# Designing a nanobody against a Spo0E-like protein

The target is a Spo0E-like sporulation regulatory protein from Eubacteriales, or possibly one domain of it.

Target sequence: MINISLTFDEEMKLYTLIKIELRHCIKEKRSYEKKLKKNEISEEWIKSTEHVMRYLDENIKAYKAIYNKLNKK

Starting nanobody, numbered sequentially along the chain: QVQLVESGGGVVQPGRSLRLSCAASGFTVIEYLMGWYRQAPGKQRELVAYILDEDGITRYADSVKGRFTISRDNSKNTMYLQMNSLKPEDTAVYYCARWSTTRPGLVYWGQGTQVTVSS

This is the structural model for those sequences.
């Protein structure tokens, strides 16, 4: 377990960076979901697309966890 | 286009209250991290308070804790700063701010509103 202290300004800056990356991951995942639903991904690339989507899910989960830790005080 | 317009500043005696407003256009206030900065003459602009987009959790600089309250009203697309127990050291130009969600370090600023606390 790592404990760190952030200043008022550092906390704000970290939060903005997390929001930017979280927003990016969610938008990218939605783009892939739409393409799979519309059969716009060729068969040879479906498996790799699903792998990328799982990786995006892992990142979204991690960034949300960090965001929640900042918000809990 | 993102626009922020502050109002509610003025000249008041110590111990009095003011409420600042930040009317927003081009975005929805509850979807973004927003806050208030102030800049006193000869000093650097300093962050005073901010409010988180999802939970509405508020944070305050130590110098204003217990005296200032940040809030927002989604129906008017407006953020507020209620300033109670004003002191001469609160004298500053107050700016509302919205942080970008796409460009690190980019902040959208209002024009500022002057608050002067003096007898």
């Amino acid at each position: 377990m790592i404990n760190i202290s952030l200043t008022f300004d550092e906390e704000m800056k970290l939060y903005t960076l997390i929001k930017i990356e979280l927003r990016h991951c969610i938008k990218e995942k939605r783009s892939y979901e739409k393409k799979l639903k519309k059969n716009e991904i060729s068969e040879e690339w479906i498996k790799s697309t699903e792998h990328v989507m799982r990786y995006l899910d892992e990142n979204i989960k991690a960034y949300k966890a960090i965001y929640n830790k900042l918000n809990k005080k | 286009q993102v626009q922020l317009v502050e109002s509610g500043g003025g000249v008041v005696q110590p111990g009095r209250s003011l409420r600042l407003s930040c009317a927003a256009s081009g975005f929805t206030v509850i979807e973004y991290l927003m806050g208030w900065y102030r800049q006193a003459p000869g000093k650097q602009r300093e962050l005073v308070a901010y409010i988180l987009d999802e939970d509405g959790i508020t944070r305050y600089a130590d110098s204003v804790k217990g005296r200032f309250t940040i809030s927002r009203d989604n129906s008017k697309n407006t953020m507020y700063l209620q300033m109670n127990s004003l002191k001469p050291e609160d004298t500053a130009v107050y700016y509302c701010a919205r942080w970008s969600t796409t460009r690190p370090g980019l902040v959208y600023w209002g024009q500022g509103t002057q608050v002067t606390v003096s007898s």

Every structure and binding effect described here is computed rather than measured.

## Design 1

Problem: Does changing the binder's aspartate 53 to serine and arginine 59 to serine weaken or strengthen its association with the target?

Solution: It weakens the predicted association, so the starting nanobody remains the parent sequence. In the parent's CDR2, Asp53 forms a salt bridge with target Lys19. Arg59 pairs with target Glu11, rests against Phe8 and hydrogen-bonds to the backbone of Leu70 and Asn71. The variant cannot be placed reliably, so losing these charge pairs is only a plausible explanation.

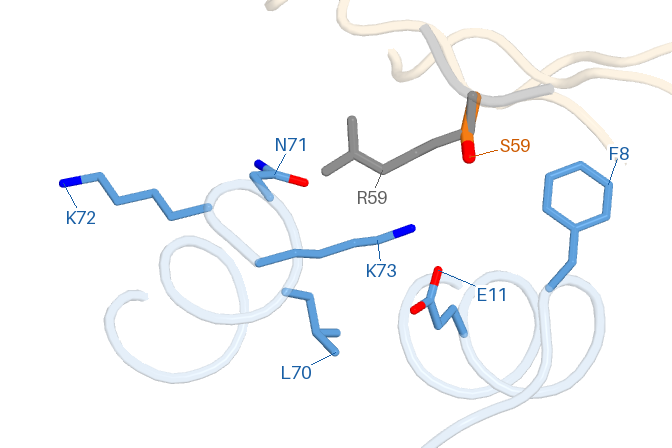
Arginine 59 to serine, with the old side chain gray, the new one orange, and target residues including Phe8, Glu11, Leu70 and Asn71 blue. Dashes in these pictures mark polar contacts in a single prediction; some don't hold up in repeat predictions, and the text doesn't count them.

## Design 2

Problem: Our budget covers only variants expected to improve binding. Does threonine 101 to tyrosine qualify?

Solution: It doesn't; predicted binding is about flat, and the parent sequence stays. In CDR3, Thr101 only grazes target Ile20 and Arg23, whereas tyrosine lies against Lys19 and Arg23. The fuller contact brings no evident benefit.

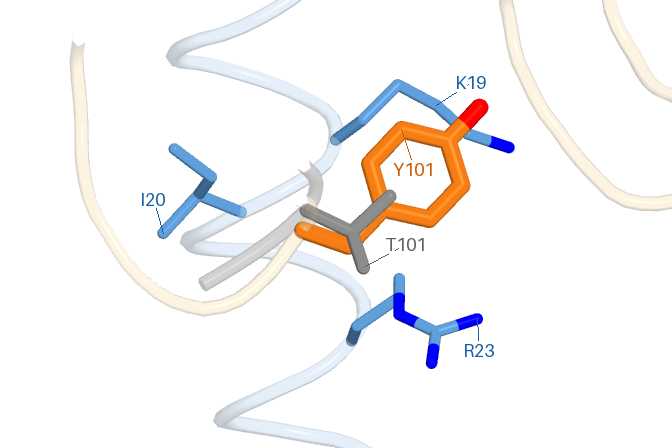
Threonine 101 to tyrosine, beside target Lys19, Ile20 and Arg23.

## Design 3

Problem: If we change tyrosine 50 to aspartate, leucine 52 to arginine and aspartate 55 to leucine, does binding suffer?

Solution: No, it is predicted to hold steady, and the parent sequence is retained. Within CDR2, Asp50 keeps the tyrosine's contact with target Met12 but loses Phe8. Arg52 still meets target Tyr15 and adds polar bonds to Glu11, Asn71 and the Leu70 backbone, while Leu55 settles against target Asn71. Gains and losses may cancel.

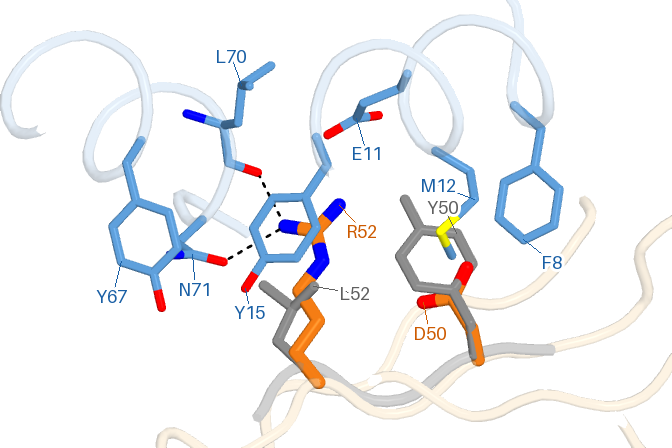
Leucine 52 to arginine and tyrosine 50 to aspartate, with target Phe8, Glu11, Met12, Tyr15 and Asn71.

## Design 4

Problem: Compared with the parent sequence, does aspartate 53 to tyrosine improve binding?

Solution: Yes, predicted binding improves greatly, and this becomes the parent sequence. The CDR2 residue trades its salt bridge with target Lys19 for packing against Lys19 and Tyr67, and binder Asp55 now meets Tyr67 too. Lysine carries a long hydrocarbon stem beneath its charge, and covering that stem with a ring may be worth more than an exposed ion pair.

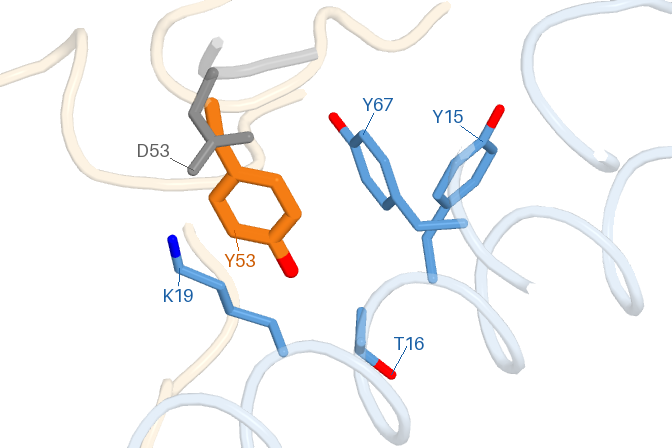
Aspartate 53 to tyrosine, among target Tyr15, Thr16, Lys19 and Tyr67.

## Design 5

Problem: Do isoleucine 57 to threonine and threonine 101 to glutamate together weaken or strengthen the association?

Solution: They weaken it in the model, and neither is kept. Thr57 in CDR2 preserves the packing against target Asn71 and adds a hydrogen bond. Glu101 turns a glancing contact into packing with target Lys19 and Arg23, plus a salt bridge to the latter. The new bonds may not repay the cost of stripping water from polar groups, though neither substitution can be blamed alone.

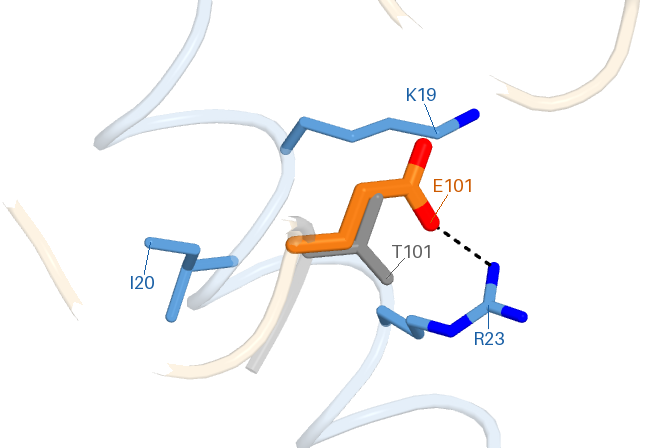
Threonine 101 to glutamate, near target Lys19, Ile20 and Arg23.

## Design 6

Problem: Only improvements earn a place. Does tryptophan 99 to serine with threonine 101 to aspartate qualify?

Solution: It qualifies; computed binding goes up, and both CDR3 substitutions enter the parent sequence. Ser99 keeps the tryptophan's contact with target Thr16 but gives up Met12, while Asp101, like the threonine, hardly reaches the target.

Elsewhere, binder Glu31 and Glu54 gain polar bonds to target Arg23, and binder Leu33 reaches Thr16. Packing of binder Asp55 against target Tyr67, and of binder Pro104 against Ile20, disappears. Perhaps the pair lets the loops settle differently.

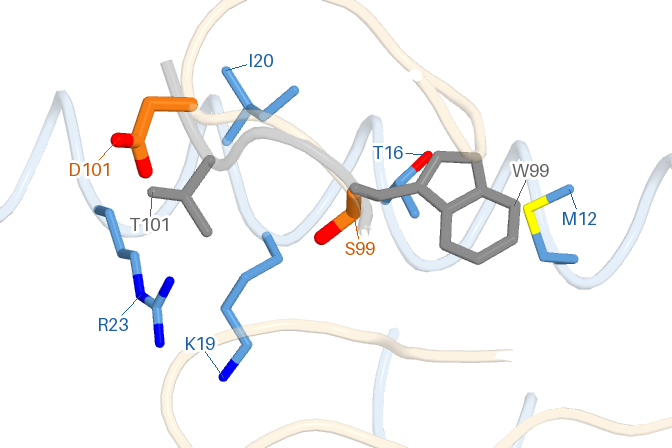
Tryptophan 99 to serine and threonine 101 to aspartate, with target Met12, Thr16, Ile20 and Arg23.

## Design 7

Problem: Would binding suffer with leucine 33 to tryptophan, leucine 52 to methionine and leucine 106 to methionine?

Solution: Yes, predicted binding suffers badly, and the parent sequence stands. Met52 and Met106 preserve the leucines' contacts with target Tyr15 and Met12, respectively. In CDR1, Trp33 keeps target Thr16 but exchanges Met12 for Tyr15. Binder Glu31 and Tyr50 lose hydrogen bonds, and Tyr53 leaves target Tyr67. The bulky ring may displace its neighbours, although the methionines could contribute.

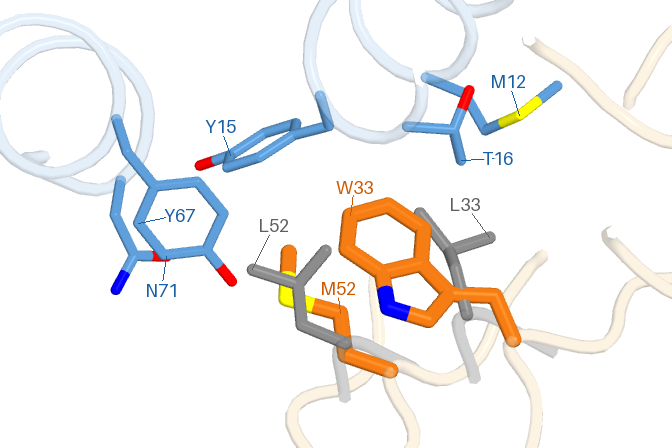
Leucine 33 to tryptophan and leucine 52 to methionine, with target Met12, Tyr15 and Thr16.

## Design 8

Problem: Set against the parent sequence, does the glutamate 31 to aspartate version bind better?

Solution: No, modelled binding is on a par, so Glu31 stays. This CDR1 position hydrogen-bonds to target Arg23 through its backbone, which the shorter residue offers equally well.

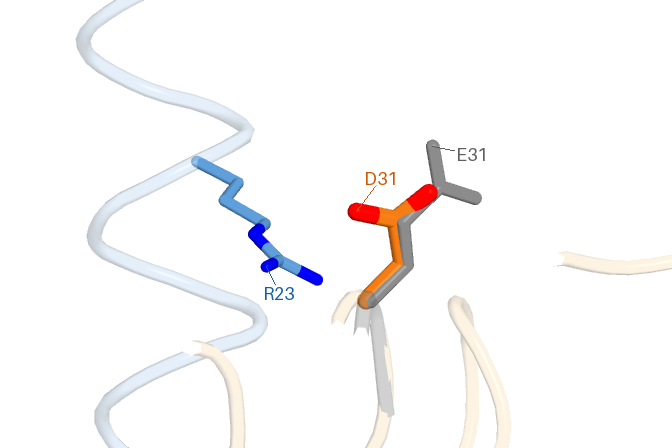
Glutamate 31 to aspartate, beside target Arg23.

## Design 9

Problem: Is the association weaker or stronger with leucine 52 to valine, aspartate 55 to glutamine and serine 100 to threonine?

Solution: It is predicted to be stronger, and all three join the parent sequence. Val52 still rests on target Tyr15, which binder Leu33 now reaches too. Gln55 retains the aspartate's hydrogen bond to target Tyr67 and adds packing, while position 100 still only brushes target Ile20. The gain comes even though binder Tyr53 loses target Tyr67, and binder Arg59 loses Phe8 and Tyr15.

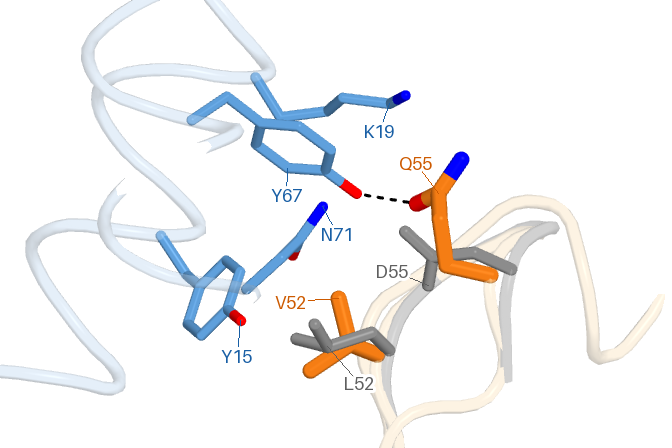
Aspartate 55 to glutamine and leucine 52 to valine, with target Tyr15, Lys19, Tyr67 and Asn71.

## Design 10

Problem: We can afford only better binders. Does reverting valine 52 to leucine qualify?

Solution: It doesn't; predicted binding goes down, so Val52 stays. Both side chains touch target Tyr15. Leucine restores binder Arg59's contacts with target Phe8 and Tyr15, but binder Leu33 loses its hold on Tyr15. This reversal isolates a benefit of valine, whose smaller size may let its neighbours fit better.

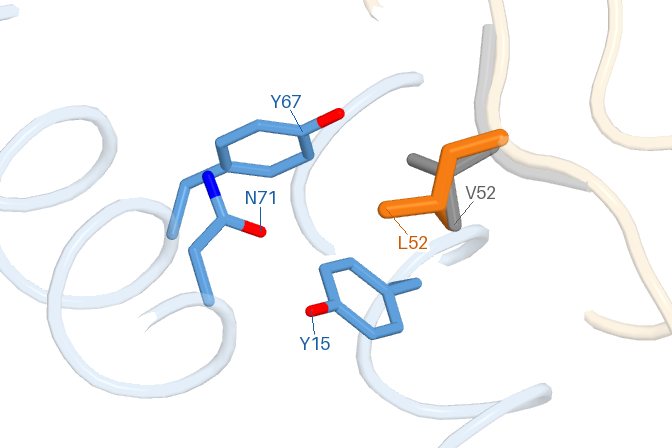
Valine 52 to leucine, near target Tyr15, Tyr67 and Asn71.

## Design 11

Problem: If we change arginine 59 to serine and proline 104 to leucine, does binding suffer?

Solution: Yes, computed binding falls sharply, and both are discarded. Ser59 touches target Phe8 but lacks the charge and reach that tie arginine to Glu11 and the backbone of Leu70 and Asn71. In CDR3, Leu104 loses proline's contact with target Leu17, and binder Gly105 loses its backbone bond to Thr16. Damage at either site could matter.

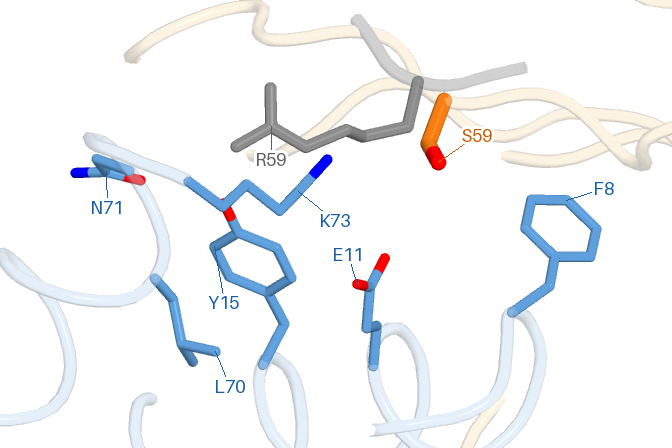
Arginine 59 to serine, with target Phe8, Glu11, Leu70 and Asn71.

## Design 12

Problem: Does threonine 100 to tyrosine improve on the parent sequence?

Solution: No, predicted binding declines, and Thr100 remains. Either residue merely skims target Ile20 from CDR3, so the ring adds bulk without a new partner. Framework Leu47 loses contact with target Asp9, but the local contacts do not explain the decline.

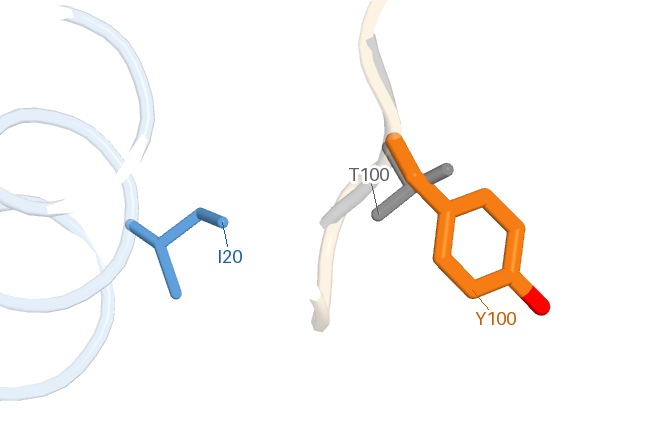
Threonine 100 to tyrosine, beside target Ile20.

## Design 13

Problem: Do leucine 33 to aspartate, isoleucine 57 to asparagine and serine 99 to threonine weaken or strengthen the association?

Solution: They greatly weaken the modelled association, and none is kept. Asp33 gains a salt bridge to target Lys19 but abandons leucine's packing against Met12, Tyr15 and Thr16. Asn57 lets go of target Asn71, while Thr99 stays on target Thr16. Binder Glu31 and Tyr50 also lose hydrogen bonds. The new charge pair seems poor compensation for so much lost contact.

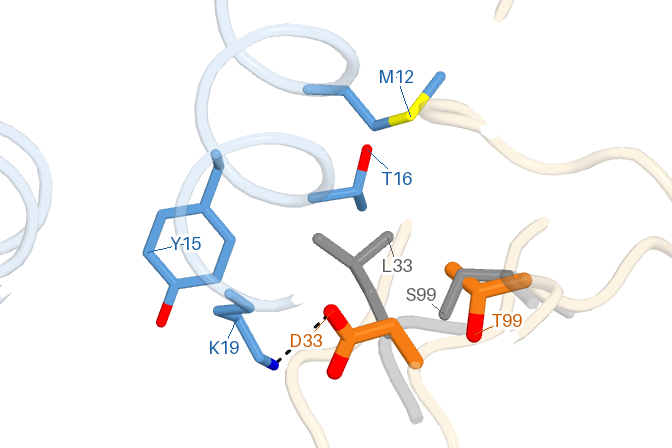
Leucine 33 to aspartate and serine 99 to threonine, with target Met12, Tyr15, Thr16 and Lys19.

## Design 14

Problem: With funds only for improved binding, does leucine 33 to valine with tyrosine 50 to tryptophan qualify?

Solution: It doesn't; predicted binding drops steeply, leaving the parent sequence unchanged. Val33 touches target Thr16 and Lys19 but misses Met12 and Tyr15. Trp50 still covers target Phe8, Met12 and Tyr15, yet only leans against Glu11, where tyrosine makes a hydrogen bond. Binder Tyr53 also leaves target Lys19. Exact shape appears to matter even when aliphatic and aromatic character are preserved.

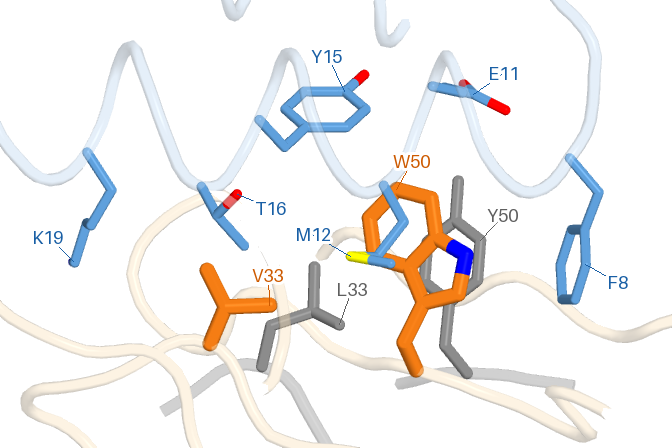
Tyrosine 50 to tryptophan and leucine 33 to valine, with target Phe8, Glu11, Met12, Tyr15, Thr16 and Lys19.

## Design 15

Problem: Would binding suffer from valine 52 to proline?

Solution: Yes, it is predicted to suffer severely, so valine is retained. Proline still meets target Tyr15, but its neighbours rearrange. Binder Tyr53 gains contact with Tyr15, binder Glu54 loses its salt bridge to Lys19, and the binder's Glu31 backbone switches from target Arg23 to Lys19. Proline's constrained backbone may distort CDR2.

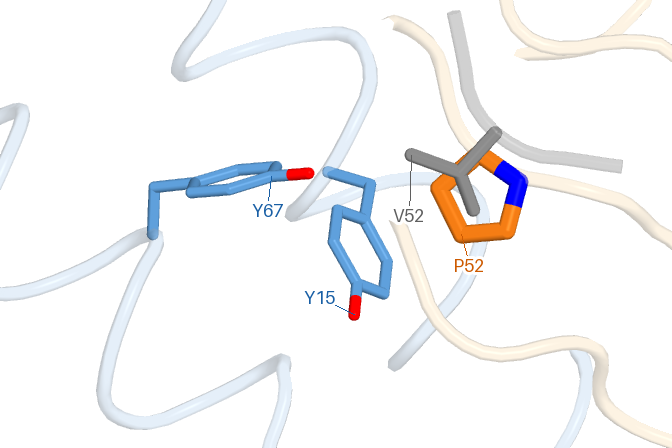
Valine 52 to proline, beside target Tyr15 and Tyr67.

## Design 16

Problem: Relative to the parent sequence, does tyrosine 53 to lysine improve binding?

Solution: No, computed binding declines sharply, and Tyr53 stays. In the parent, its ring lies against target Thr16 and Lys19. Lysine keeps only the Lys19 contact and brings like charges together, which is probably unfavourable. Binder Leu33 also loses target Met12.

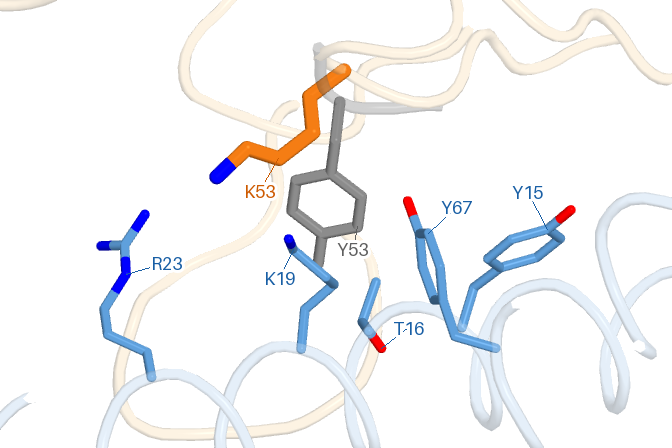
Tyrosine 53 to lysine, among target Tyr15, Thr16, Lys19 and Arg23.

## Design 17

Problem: Do arginine 59 to glutamine, arginine 103 to tryptophan and glycine 105 to histidine weaken or strengthen the association?

Solution: They weaken the predicted association greatly, and all are dropped. Neutral Gln59 touches target Phe8 but forfeits arginine's bonds to Glu11, Leu70 and Asn71. In CDR3, position 103 remains at the fringe of target Ile20, and His105 loses glycine's backbone bond to target Thr16. The lost polar bonds are likely causes, though their shares cannot be separated.

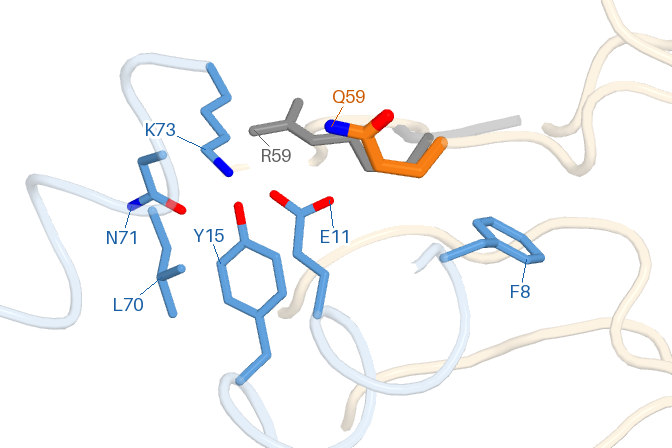
Arginine 59 to glutamine, with target Phe8, Glu11, Leu70 and Asn71.

## Design 18

Problem: If the budget is reserved for gains in binding, does tyrosine 53 to serine qualify?

Solution: It doesn't; modelled binding goes far down, and the parent sequence stands. Serine hydrogen-bonds to target Lys19 but loses the ring's packing against Thr16 and Lys19, and binder Leu33 again leaves target Met12. Aspartate, lysine and serine all trail tyrosine here, suggesting that a broad packing surface matters more than charge.

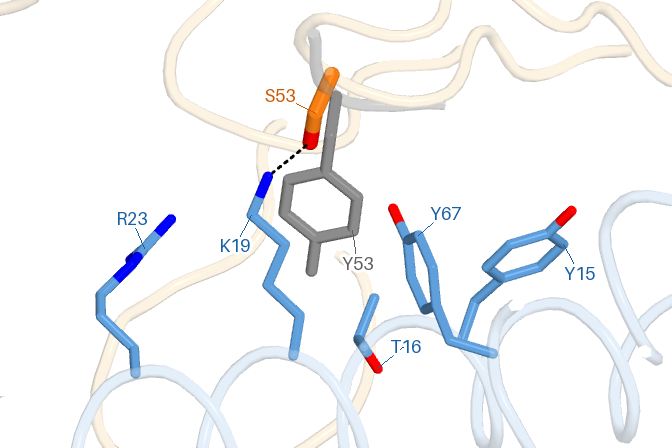
Tyrosine 53 to serine, among target Tyr15, Thr16, Lys19 and Arg23.

## What this target wants from a binder

The best overall is Design 9: QVQLVESGGGVVQPGRSLRLSCAASGFTVIEYLMGWYRQAPGKQRELVAYIVYEQGITRYADSVKGRFTISRDNSKNTMYLQMNSLKPEDTAVYYCARSTDTRPGLVYWGQGTQVTVSS

It carries leucine 52 to valine, aspartate 53 to tyrosine, aspartate 55 to glutamine, tryptophan 99 to serine, serine 100 to threonine and threonine 101 to aspartate. It is predicted to bind far better than the starting nanobody, with moderate confidence in the modelled interface.

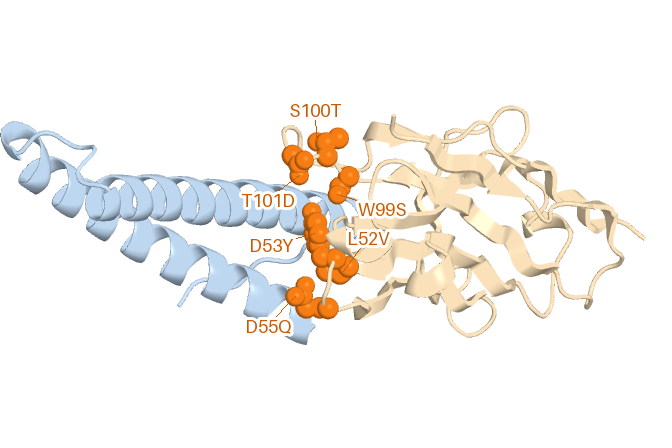
The final complex, with the target pale blue, the binder pale orange and side chains that differ from the start as orange spheres.

The predictions favor close packing against the target's helices, led by CDR2. The clearest preferences, each isolated by single substitutions, are aromatic Tyr53 over target Thr16 and Lys19, and compact Val52 against target Tyr15.

Combined substitutions suggest, less directly, keeping binder Leu33 and Tyr50 over target Met12 and Tyr15, and nonpolar Ile57 against target Asn71. They also support long, positive Arg59 for target Glu11 and the backbone of Leu70 and Asn71, and binder Pro104 and Gly105 beside target Leu17 and Thr16. Gln55 at target Tyr67 and small Ser99 at target Thr16 accompany gains without being tested alone.

The predictions disfavor small or charged residues at binder position 53, leucine and especially proline at 52, and tyrosine at 100. Every design that replaces Leu33 or Arg59 also fares worse. Above all, they favor preserving snug packing over trading it for another salt bridge or hydrogen bond.